Side-chain swaps in a minibinder against PaaI

The target was the bacterial hydroxyphenylacetyl-CoA thioesterase PaaI.

Target sequence: MYEHDPASCGAGMVLESAGIGRARLSMQVRADMMNGHGTCHGGFVFMLADSAFQFACNSRNELTVAAADAIEFVRPGHTGDVLTAEAVERSLAGRSGVYDIAVTNQAGDIVALFRGKSRRIRGTVVPEAPETPEAESSR

Starting binder sequence: SDLEHIIKMLRALLRSGEGKDPAMRRRAEELLRRGERAAKSDDEEEKRRVMQEIMHVLMEFFQSQ

All structures and binding effects were predicted by computation, and none was measured experimentally.

The first variant put asparagine in place of binder Ala12, aspartate in place of Glu53 and valine in place of Phe62. Predicted binding was weaker than for the reference (the best design so far, replaced only when bettered). Asn12 gained a hydrogen bond to target Asn61, but the smaller Val62 lost target Asn58, a possible cause.

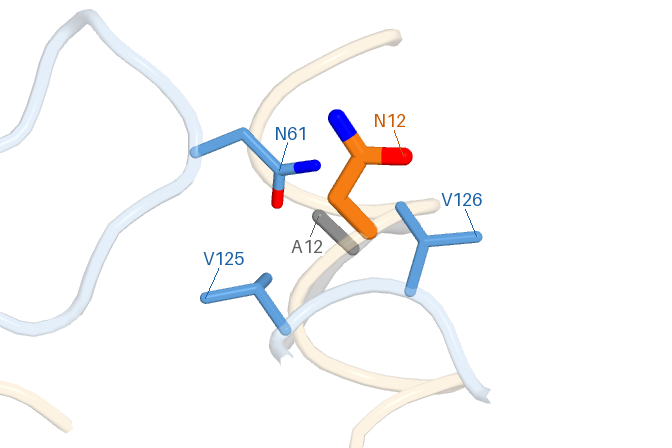
Asparagine in place of binder Ala12, with the old side chain gray, the new one orange and target Asn61, Val125 and Val126 blue. In every panel, a dashed line is a polar contact in that particular model; some don't hold up in repeat predictions, and the text doesn't count them.

The form with glycine in place of His5, leucine in place of Glu18 and phenylalanine in place of Met59 was predicted to perform far worse. It could not be placed reliably on the target. His5 had lain against target Ala18, Gly19, Ile20 and Ser59, and Met59 against target Ser51 and Phe55, so two contact sites changed at once.

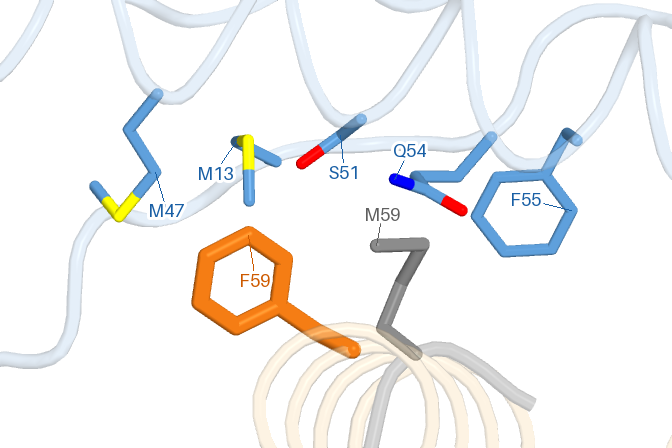
Phenylalanine in place of Met59, with target Ser51, Gln54 and Phe55.

Leucine in place of Asp2, lysine in place of Ser16 and alanine in place of Phe61 left predicted binding essentially unchanged. In a shifted pose, Leu2 traded a backbone hydrogen bond for packing along target Leu15 to Ala18, and Lys16 bonded to the backbone of target Asn61. Binder Ile6 and Met51 left target Leu15, perhaps offsetting these gains.

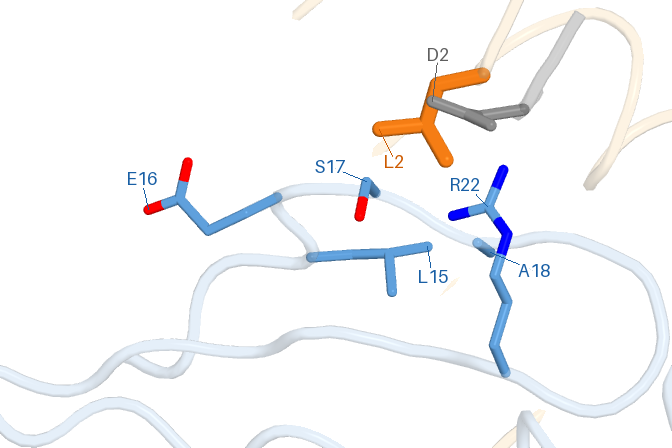
Leucine in place of Asp2, with target Leu15 to Ala18.

When phenylalanine was introduced in place of both Met9 and Met59, predicted binding was greatly weakened. No dependable pose emerged. Both methionines had touched target Phe55, where rigid rings may have fitted poorly. Phenylalanine at binder position 59 was common to both unplaced variants, although it was never tested alone.

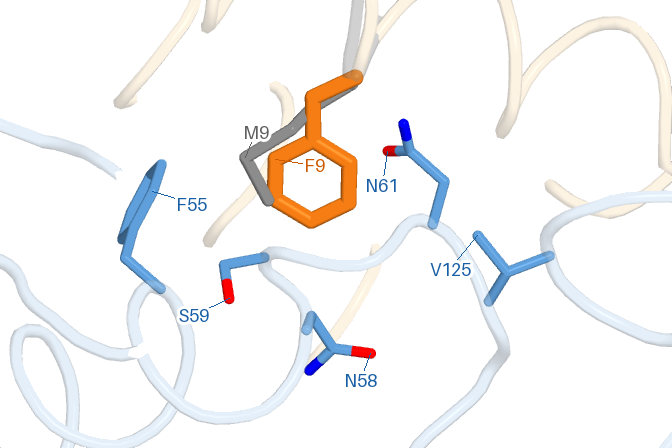
Phenylalanine in place of Met9, overlaid on the reference pose, with target Phe55, Asn58 and Ser59.

The variant with isoleucine in place of Leu31, glutamate in place of Leu58 and alanine in place of Phe61 performed worse in prediction. The pose moved, and Glu58 met target Phe55 as the leucine had. A charge against this nonpolar ring was the likeliest cost, since the other two positions made no steady contact.

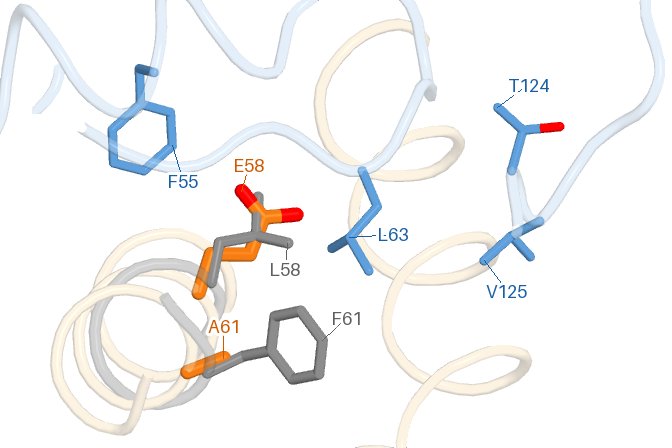
Glutamate in place of Leu58 and alanine in place of Phe61, with target Phe55 and Leu63.

Methionine in place of His5, isoleucine in place of Arg27 and tyrosine in place of Glu53 were predicted to make a much poorer binder. Met5 kept the histidine's partners, Ile27 grazed target Met1, and Tyr53 reached target Tyr2. These contacts did not explain the decline.

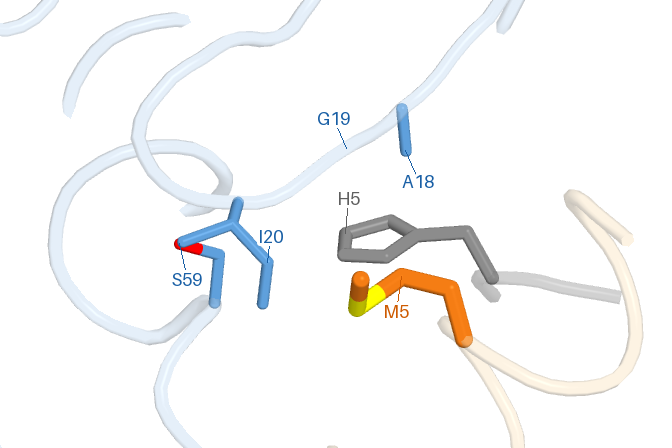
Methionine in place of His5, with target Ala18, Gly19, Ile20 and Ser59.

With leucine in place of Met59 and tyrosine in place of Gln63, predicted binding improved, and this variant became the reference. The pose shifted, and Leu59 added target Ser8 to the methionine's partners. Whereas Gln63 had made no steady contact, Tyr63 hydrogen-bonded to target Asp50 and Ser51 and lay against target Gln54. A ring tipped with a hydroxyl plausibly suited this polar stretch of helix, though the swaps were not separated.

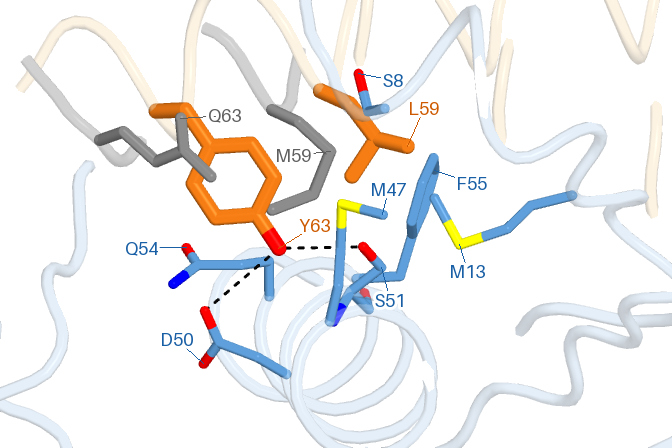
Leucine in place of Met59 and tyrosine in place of Gln63, with target Ser8, Asp50, Ser51, Gln54 and Phe55.

The form with glycine in place of His5 and glutamine in place of Tyr63 was predicted to fall far below the reference. Neither new residue held a steady contact, and binder Gln52 left target Leu15. Loss of the tyrosine's hydrogen bonds, loss of the histidine's packing and glycine's tendency to loosen helices could each have contributed.

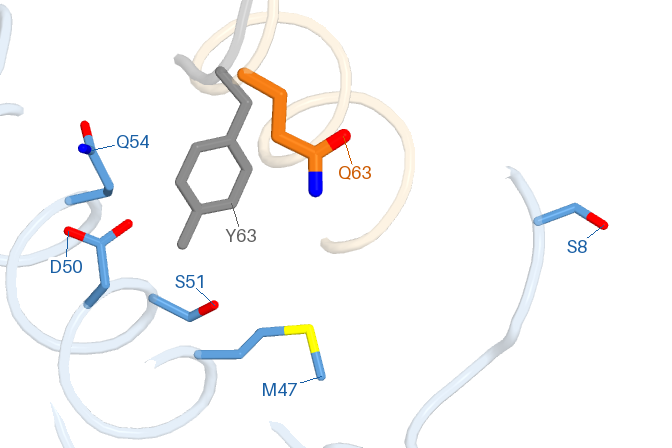
Glutamine in place of Tyr63, with target Asp50, Ser51 and Gln54.

Tyrosine in place of Ala12, glutamine in place of Arg15 and tryptophan in place of Val57 left the binder about level with the reference in prediction. Tyr12 kept target Asn61 and added target Glu62, while the other two made no steady contact. Binder position 12 apparently had room for a ring but gained little from it.

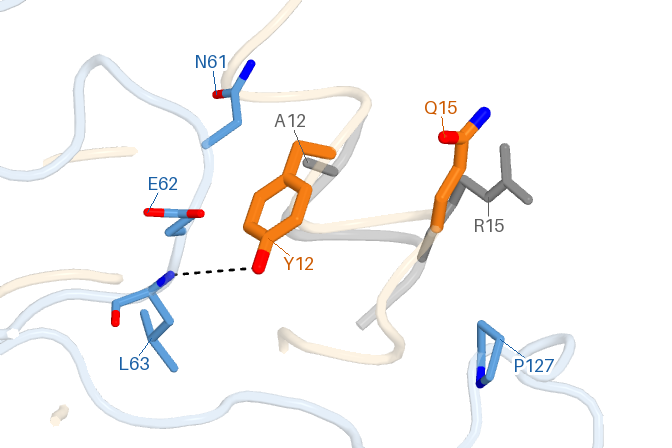
Tyrosine in place of Ala12 and glutamine in place of Arg15, with target Asn61, Glu62 and Pro127.

When glutamate was put in place of Leu59 and histidine in place of Tyr63, predicted binding fell sharply. In an altered pose, Glu59 sat against target Met13 and Phe55, an unfavorable setting for a charge. The shorter His63 only brushed target Asp50 and Ser51, without the tyrosine's hydrogen bonds.

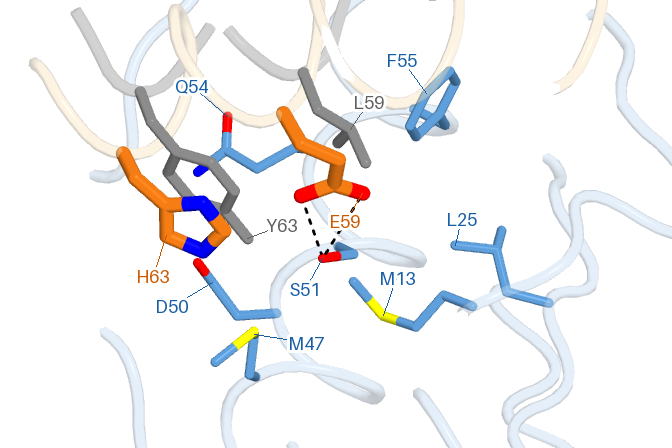
Histidine in place of Tyr63 and glutamate in place of Leu59, with target Met13, Asp50, Ser51 and Phe55.

The form with glutamate in place of Arg15, isoleucine in place of Gly19 and tryptophan in place of Phe62 was predicted to perform better, and it became the reference. Trp62 covered target Gln54, Phe55 and Asn58, as the phenylalanine had, and binder Tyr63 gained packing on target Asp50. The broader ring may have filled the site more fully, but Glu15 and Ile19, which lacked steady contacts, could have helped indirectly.

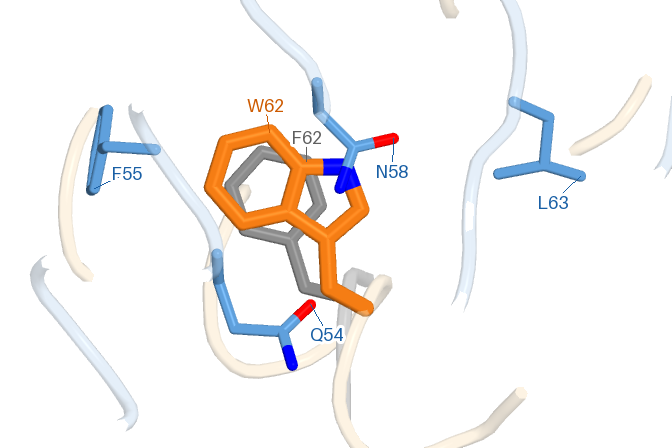
Tryptophan in place of Phe62, with target Gln54, Phe55 and Asn58.

Methionine in place of Ile6 and leucine in place of Met9 gave a poorer predicted binder. Met6 kept target Leu15 and added target Phe55, but Leu9 lost target Asn58. Methionine's longer, unbranched chain may have spanned that site better than leucine could.

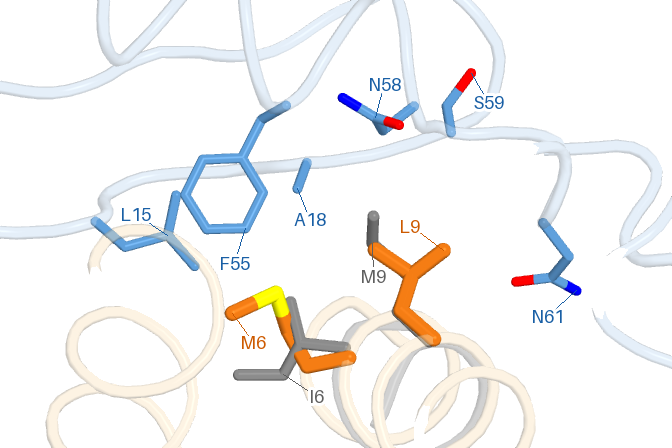
Leucine in place of Met9 and methionine in place of Ile6, with target Leu15, Phe55, Asn58 and Ser59.

With valine in place of Met9 and isoleucine in place of Leu59, predicted binding weakened. Val9 lost target Phe55 and scarcely reached target Asn58 and Ser59. Ile59 lost target Ser51, and binder Tyr63 no longer bonded to that residue's backbone. Side chains that branch close to the main chain seemed to lack the necessary reach.

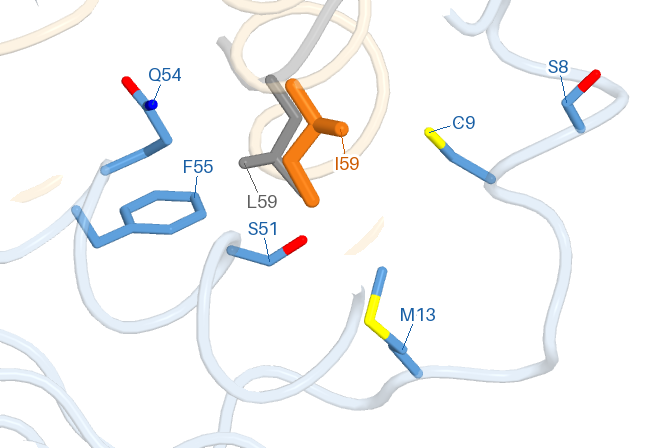
Isoleucine in place of Leu59, with target Ser51 and Phe55.

The variant with serine in place of Ile6, lysine in place of Ala12 and phenylalanine in place of Tyr63 fared far worse in prediction. Its position on the target was uncertain. The swaps removed a nonpolar partner of target Leu15, added a charge near target Asn61 and deleted the hydroxyl suited to target Asp50 and Ser51. None could be singled out.

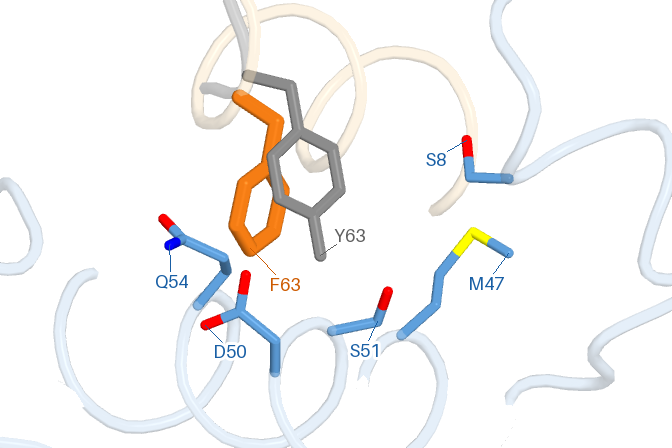
Phenylalanine in place of Tyr63, overlaid on the reference pose, with target Asp50, Ser51 and Gln54.

Arginine in place of both Lys8 and Glu53 was predicted to leave binding much as it was. Arg8, like the lysine, only skimmed target Asn61, and binder position 53 still had no steady partner, consistent with both lying outside the main interface.

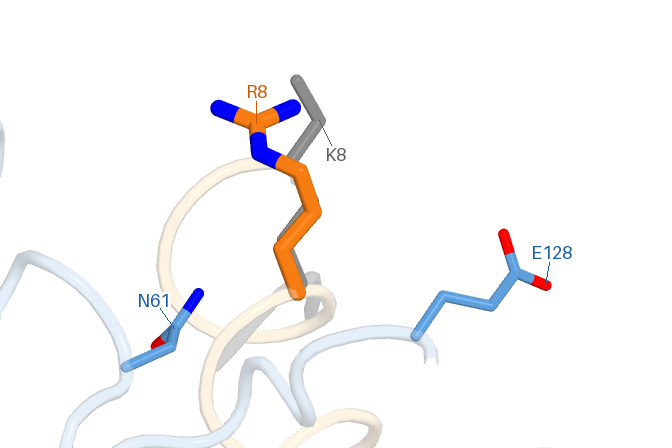
Arginine in place of Lys8, with target Asn61 and Glu128.

When glycine in place of His5 and glutamine in place of Tyr63 were introduced into the newer reference, predicted binding weakened. Gly5 lost all the histidine's contacts. Gln63 formed a hydrogen bond to target Ser51, but did not reproduce the tyrosine's hold on target Asp50 and Gln54.

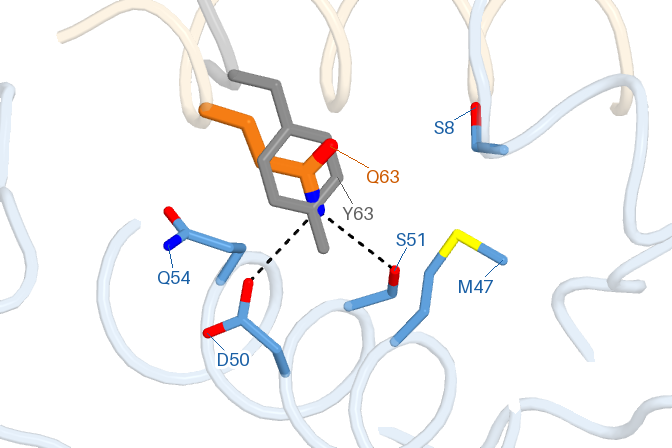
Glutamine in place of Tyr63, with target Asp50, Ser51 and Gln54.

The form with glutamine in place of His5, isoleucine in place of Met55 and valine in place of Phe61 was predicted to perform far worse. Gln5 bonded to the backbone of target Ala18 but lost target Gly19 and Ser59, and binder Asp2 lost its hydrogen bonds. Ile55 added target Val14, while Val61 lost target Leu63. A looser grip by the binder's first helix was one possible cause.

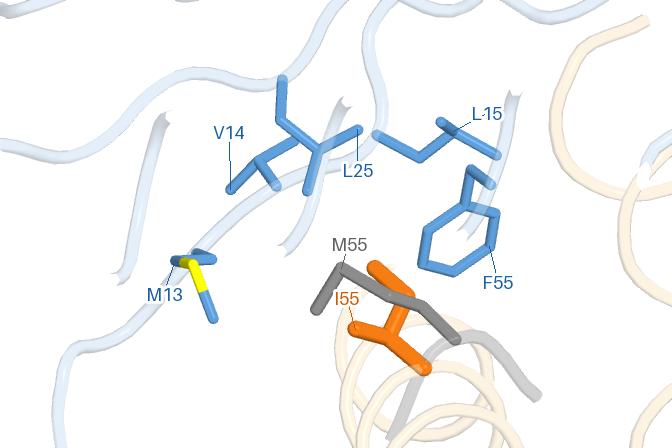
Isoleucine in place of Met55, with target Met13, Val14, Leu15 and Phe55.

Isoleucine in place of Met55 and lysine in place of Glu60 made a poorer binder in prediction. Ile55 kept target Leu15 and Phe55 but lost target Met13, and Lys60 only grazed target Ala7. The binder's third helix gained contacts with target Pro6 to Ser8, perhaps too little to offset those lost by binder Asp2, His5 and Ile6.

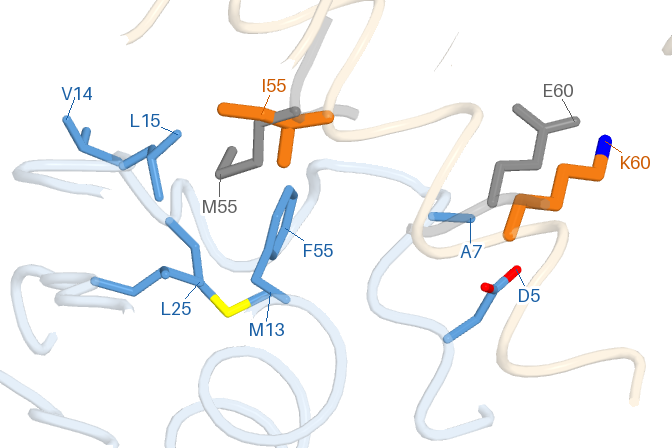
Isoleucine in place of Met55 and lysine in place of Glu60, with target Asp5, Ala7, Met13, Leu15 and Phe55.

The best design carried Glu15, Ile19, Leu59, Trp62 and Tyr63. It had a confidently modelled interface and was predicted to bind far better than the starting binder.

Final binder sequence: SDLEHIIKMLRALLESGEIKDPAMRRRAEELLRRGERAAKSDDEEEKRRVMQEIMHVLLEFWYSQ

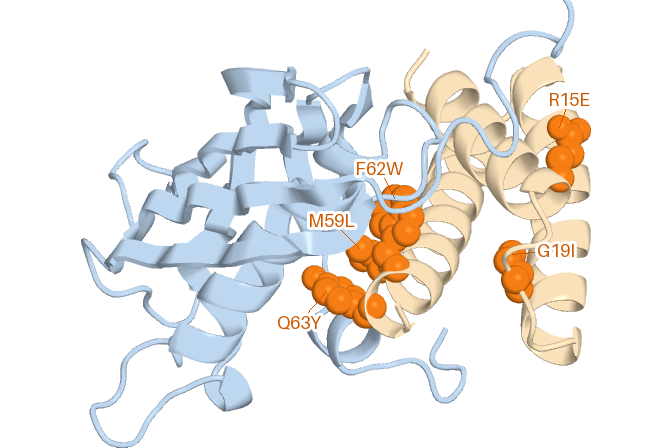
The final complex, with the target pale blue, the binder pale orange and side chains that differ from the start as orange spheres.

Overall, the predictions favored nonpolar cover for target Leu15 and Phe55, supplied by binder Ile6, Met9, Met51, Met55, Leu58 and Leu59. They favored a large aromatic residue at binder position 62, over target Gln54, Phe55 and Asn58, and tyrosine at 63 to hydrogen-bond with target Asp50 and Ser51. Histidine was preferred at binder position 5, beside target Ala18, Gly19 and Ser59, and binder Glu18 contributed a salt bridge to target Arg122.

Because swaps came in groups, the features to avoid were inferred. The predictions disfavored variants with glutamate at binder position 58 or 59, phenylalanine at 9 or 59, shorter branched side chains at 9, 55 or 62, isoleucine at 59, or any tested replacement for His5 or Tyr63.